Client: The target is a bacterial DUF4358 domain-containing protein.

Target sequence: MRSKLRLLAAALCCVTILTACQGKNDQSPFSKDLVQKLADGSVFSEELEELPADTAFALYRLSDYGLSQDALTDCALLRSSGATCEEAAVLILDSSQSAEKAEQALTDYLENQISSNQDYRPTEIPKLENAILERRSDTVLLVVANDREAADSIISG

Starting binder: GPKEEELEELDAQYKEKARRARRTIIHIEASVHQYKKGGDEEDAQKIADLLEKLPELLAQIAPILIKIAEVLLR

The two are predicted to dock like this:
Amino acid sequence: MRSKLRLLAAALCCVTILTACQGKNDQSPFSKDLVQKLADGSVFSEELEELPADTAFALYRLSDYGLSQDALTDCALLRSSGATCEEAAVLILDSSQSAEKAEQALTDYLENQISSNQDYRPTEIPKLENAILERRSDTVLLVVANDREAADSIISG
Amino acid sequence: GPKEEELEELDAQYKEKARRARRTIIHIEASVHQYKKGGDEEDAQKIADLLEKLPELLAQIAPILIKIAEVLLR
Repeated sequence: MRSKLRLLAAALCCVTILTACQGKNDQSPFSKDLVQKLADGSVFSEELEELPADTAFALYRLSDYGLSQDALTDCALLRSSGATCEEAAVLILDSSQSAEKAEQALTDYLENQISSNQDYRPTEIPKLENAILERRSDTVLLVVANDREAADSIISG
Repeated sequence: GPKEEELEELDAQYKEKARRARRTIIHIEASVHQYKKGGDEEDAQKIADLLEKLPELLAQIAPILIKIAEVLLR
């Protein structure tokens, strides 16, 4: 009787875990327009610089994750020119597999940003630690915000 | 006025060159990273090409900054 009860409890836990994981893929892809909406929305403490797609590909080291330049089909990137670690990017990939790899690249990028800036810009570390990094379908969003609540509001609106 | 208009033009020229220099630095860092991971002679040539480009951009920036200083001191 106890071994069957443990099996039922384990099966119920597995179902709960699977249900929670399955709910995350219903959202529509991110649009490039979101980057400018964030810039216009008092999310950042300074004006950010626009960078082109080939520079974003190099900056995020996407080639390390098996991506070719062609896999990045479109991109918007606004990034601090040096005073803060603030940035906003939407990456549009050729497939959901490519977007998954880009999400891994941006995870490592954020870790490298923390490591590189913790001694020189300690006030930026909370922004990096609280960054928005989210994949939806073939797209990935990265936001290192000054005002995280303002960013959340614009992303959900 | 004429002085303010001249400064606005010089500032625009400076910002354009500075953007190109920052982009070149990003590509140098990425190329050095790739070379360290097991790069070959082609990867080393890419770095050398980028390292030639950066001094050219900086050489274009220096006279713009000097001109800005001259206008400010007039």

Consultant: All the structures and binding outcomes we discuss are computed predictions, not measurements.

Client: What does H to F at position 27 of the binder do?

Consultant: That mutant comes out behind in the prediction. H27, on the binder's first helix, rests against target D54 and A58 and hydrogen-bonds to T55. Phenylalanine cannot make that bond, and the mutant has no reliable placement. The starting design remains our template, the best so far.

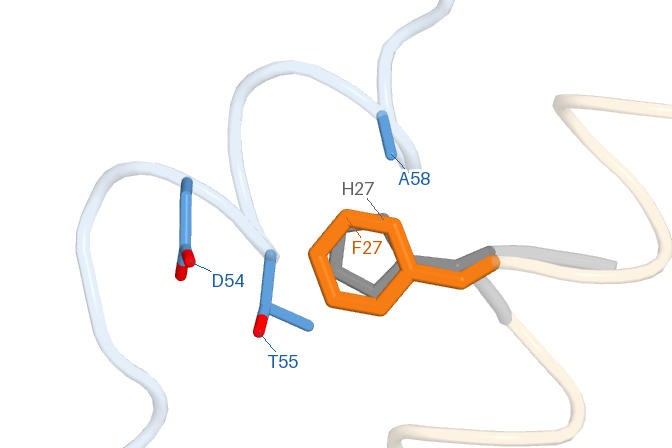
H to F at position 27 near target D54, T55 and A58, with the old side chain gray, the new orange and target residues blue. Only one of the repeated predictions is pictured each time, with dashes for its possible hydrogen bonds; some don't hold up in repeat predictions, and the text doesn't count them.

Client: And E to D at position 29?

Consultant: It comes out ahead and becomes the template. E29 has no lasting target contact, whereas D29 forms a salt bridge with target R61. The shorter side chain probably positions the charge better.

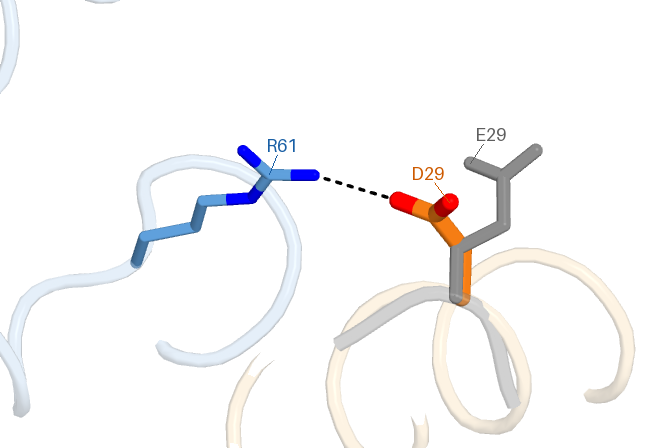
E to D at position 29, with target R61.

Client: How about R to Q at position 23?

Consultant: The prediction is about level, so R23 stays. Glutamine keeps the contacts with target L51 and P52 and adds packing and a hydrogen bond with T55. Binder R19 also bonds to the target's E50 backbone, but these additions bring no clear benefit.

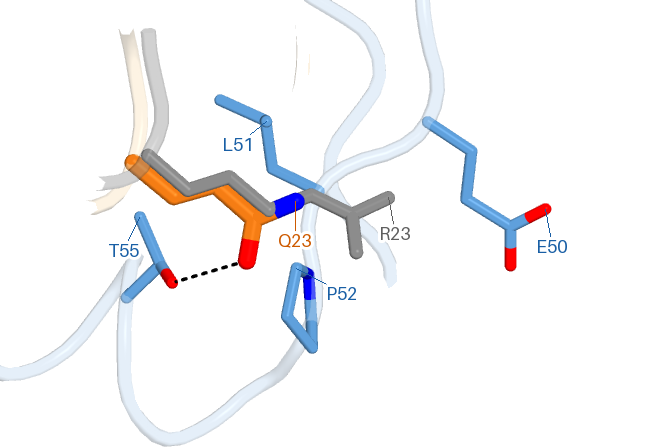
R to Q at position 23, with target E50, L51, P52 and T55.

Client: What about Q to D at position 34 with D to I at position 43?

Consultant: Together they come out ahead, and both enter the template. The contacts don't explain why. Position 34 trades a hydrogen bond with target S63 for a negative charge near the target's acidic D64, while position 43, on the second helix, makes no stable target contact either way. Neither edit can be credited alone.

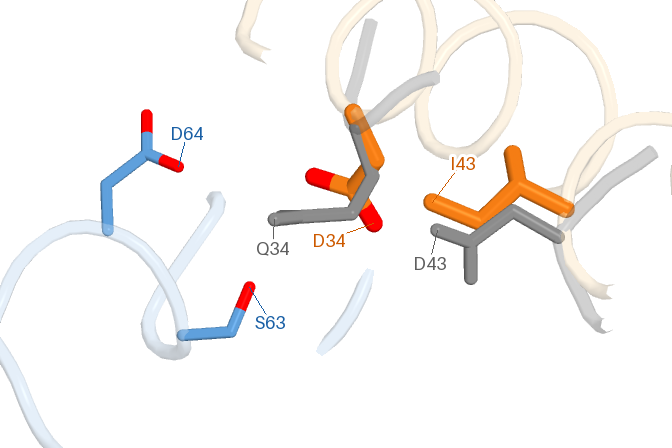
Q to D at position 34 and D to I at position 43, with target S63 and D64.

Client: How does H to F at position 27 fare on this template?

Consultant: It falls far behind in the prediction. Both rings lie against target D54, T55 and A58, and binder I26 gains contact with A58, but the hydrogen bond to T55 disappears. That suggests histidine's polar ring offers something packing cannot replace.

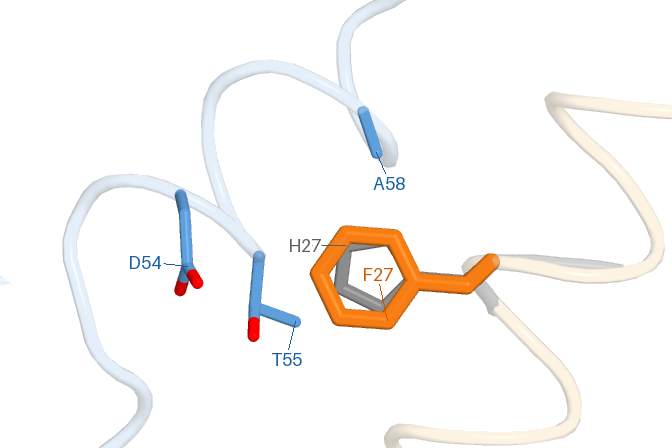
H to F at position 27, with target D54, T55 and A58.

Client: And R to K at position 22?

Consultant: This mutant comes out far behind. R22 forms a salt bridge with target E49 and touches S81. Lysine stays against S81 and bonds to its backbone, but loses the bridge despite keeping the positive charge.

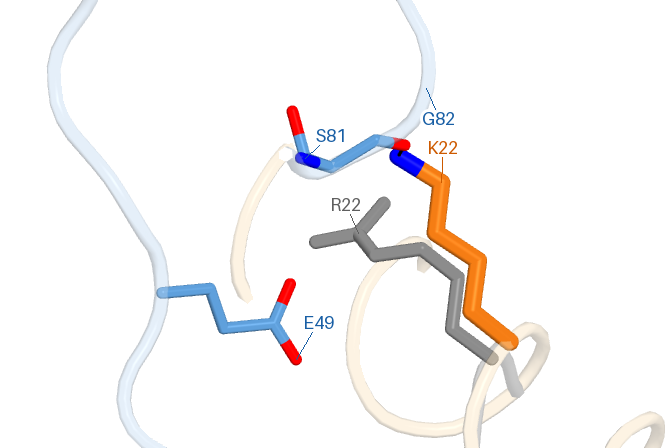
R to K at position 22, with target E49, S81 and G82.

Client: What happens with H to Y at position 33?

Consultant: The prediction puts it far behind. H33 leans on target R61 and hydrogen-bonds to both R61 and D64. Tyrosine touches both but bonds only to D64, so the larger ring may be poorly shaped to link them.

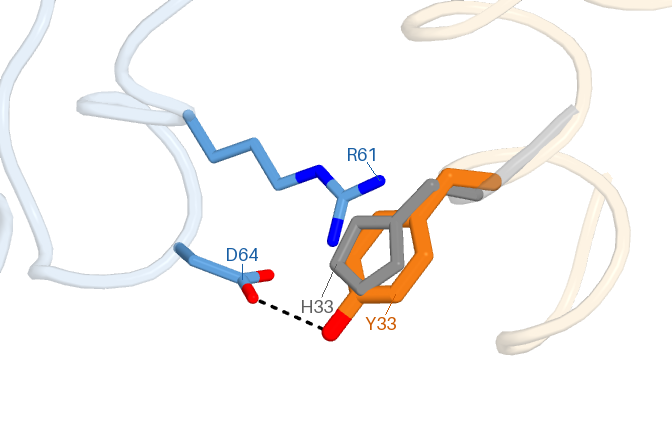
H to Y at position 33, with target R61 and D64.

Client: How about R to M at position 22?

Consultant: It comes out roughly even, and the template keeps R22. Methionine gives up the bridge to target E49 and nestles against L51, S80 and S81. Elsewhere, binder K15 pairs with target E47 and binder R23 bonds with target D54 and T55, while binder K37 loses its packing against target D64. The gains may offset the missing bridge in a way lysine's do not.

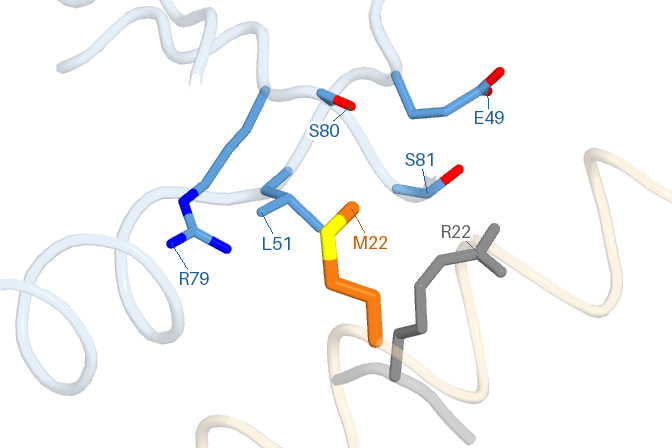
R to M at position 22, with target E49, L51, S80 and S81.

Client: And I to S at position 26?

Consultant: That lands far behind in the prediction. I26 sits against target T55 and L59, and with serine the binder has no dependable pose. A small polar side chain probably leaves this nonpolar patch uncovered.

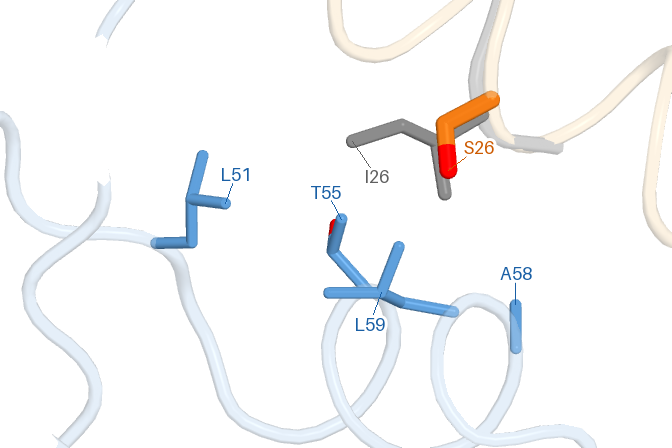
I to S at position 26, overlaid on the template's pose, with target L51, T55, A58 and L59.

Client: What does A to M at position 30 do?

Consultant: It also comes out far behind. A30 fits against target A58, while the mutant's placement is uncertain. There is likely too little room for methionine.

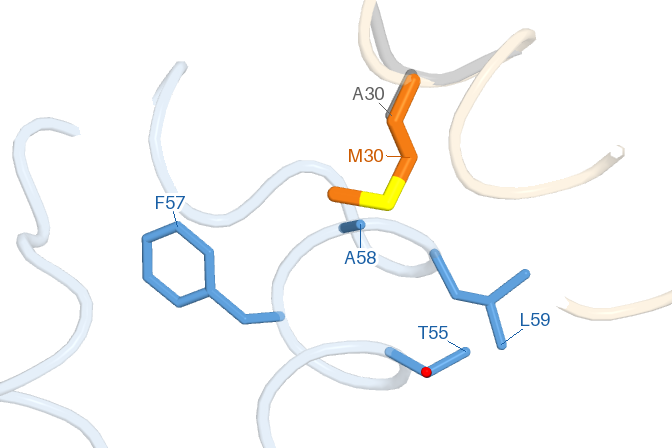
A to M at position 30, overlaid on the template's pose, with target T55, F57, A58 and L59.

Client: What about R to T at position 22 with H to R at position 33?

Consultant: The pair ends up far behind. T22 loses arginine's hold on target E49 and S81. R33 forms a salt bridge with target D64, but replaces the hydrogen bond to target R61 with a nearby like charge. Binder R23 shifts from target P52 to E49, and binder I26 and D34 pick up target A58 and S63, respectively. Either edit could be responsible.

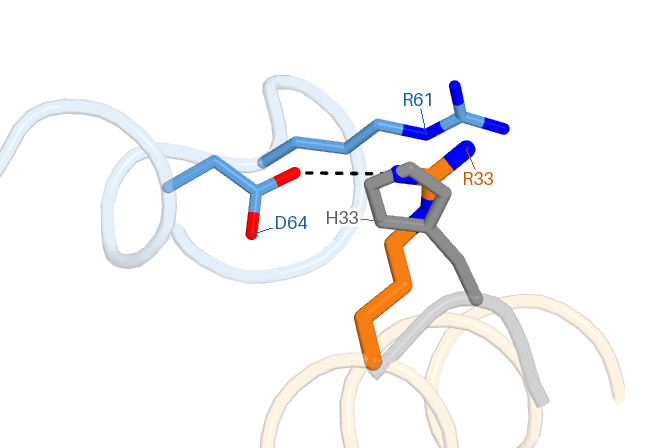
H to R at position 33, with target R61 and D64.

Client: And H to K at position 33 with D to Y at position 34?

Consultant: This mutant trails far behind in the prediction. In the template, H33 links target R61 and D64, and binder D34 lies near that same D64. The mutant has no trustworthy pose to compare. Losing histidine is a plausible cause, given the other edits there, but tyrosine may contribute.

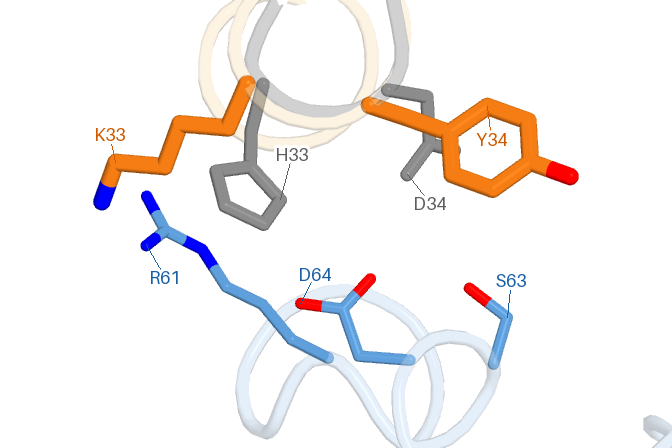
H to K at position 33 and D to Y at position 34, overlaid on the template's pose, with target R61, S63 and D64.

Client: How does K to R at position 37 do?

Consultant: It comes out behind. Both residues touch target D64 and form a salt bridge with it, and binder I26 adds contact with target A58, so the contacts leave the drop unexplained.

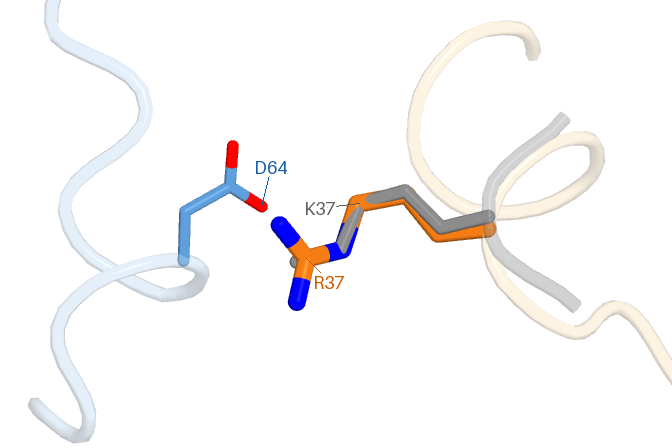
K to R at position 37, with target D64.

Client: What about R to I at position 23?

Consultant: The prediction puts it ahead, making it the template. Isoleucine retains target L51 and P52 and adds T55, while binder R19 gains a hydrogen bond to the target's E50 backbone. Glutamine makes these contacts too without moving ahead on an earlier template, so isoleucine's nonpolar character may be what helps.

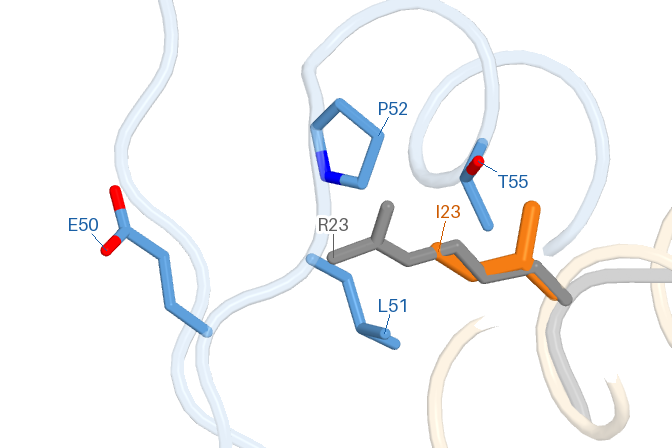
R to I at position 23, with target E50, L51, P52 and T55.

Client: And R to M at position 19 with I to V at position 23?

Consultant: That combination comes out behind. M19 touches target L51 in place of arginine's contact with E49 and bond to the E50 backbone. The smaller V23 keeps target T55 but loses L51 and P52. Either loss could matter.

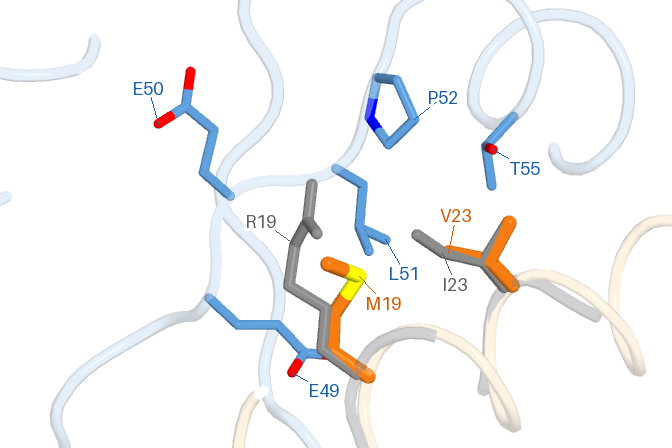
R to M at position 19 and I to V at position 23, with target E49, E50, L51, P52 and T55.

Client: How about K to R at position 15?

Consultant: It is about level in the prediction, so K15 stays. Lysine only grazes target E47, whereas arginine forms a salt bridge with it. Such a pair at the interface's edge may be too exposed to water to add much.

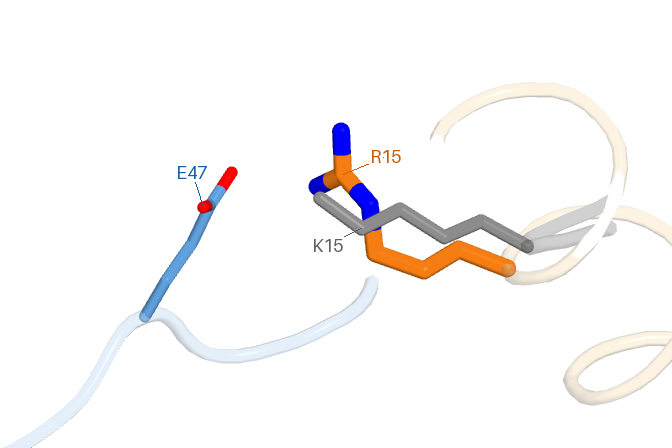
K to R at position 15, with target E47.

Client: Which design is best overall?

Consultant: The current template, which comes out far ahead of the start with a confidently predicted interface. It carries R to I at position 23, E to D at position 29, Q to D at position 34 and D to I at position 43.

Its sequence: GPKEEELEELDAQYKEKARRARITIIHIDASVHDYKKGGDEEIAQKIADLLEKLPELLAQIAPILIKIAEVLLR

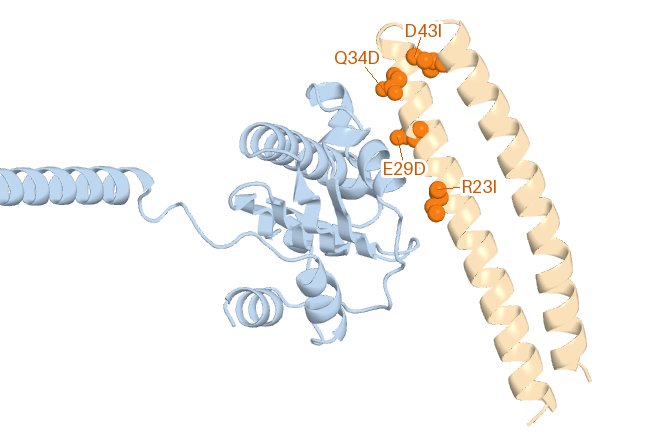
The final complex, with the target pale blue, the binder pale orange and side chains that differ from the start as orange spheres.

Client: What does this target want from a binder?

Consultant: The predictions favor one helix face with a largely nonpolar center: isoleucines at 23 and 26 covering target L51, P52, T55 and L59, and a small alanine at 30 against target A58. They favor hydrogen-bonding histidines at 27, for target T55, and at 33, for target R61 and D64.

Charged residues flank these. Binder R19 and R22 meet target E49, binder D29 pairs with target R61, and binder K37 pairs with target D64. Methionine is tolerated at 22, and binder D34 and I43 are supported only as a pair.

For predicted binding, avoid serine at 26, methionine's bulk at 30 and the replacements tried for either histidine. Keeping the charge is no guarantee either, since lysine at 22 and arginine at 37 both come out behind.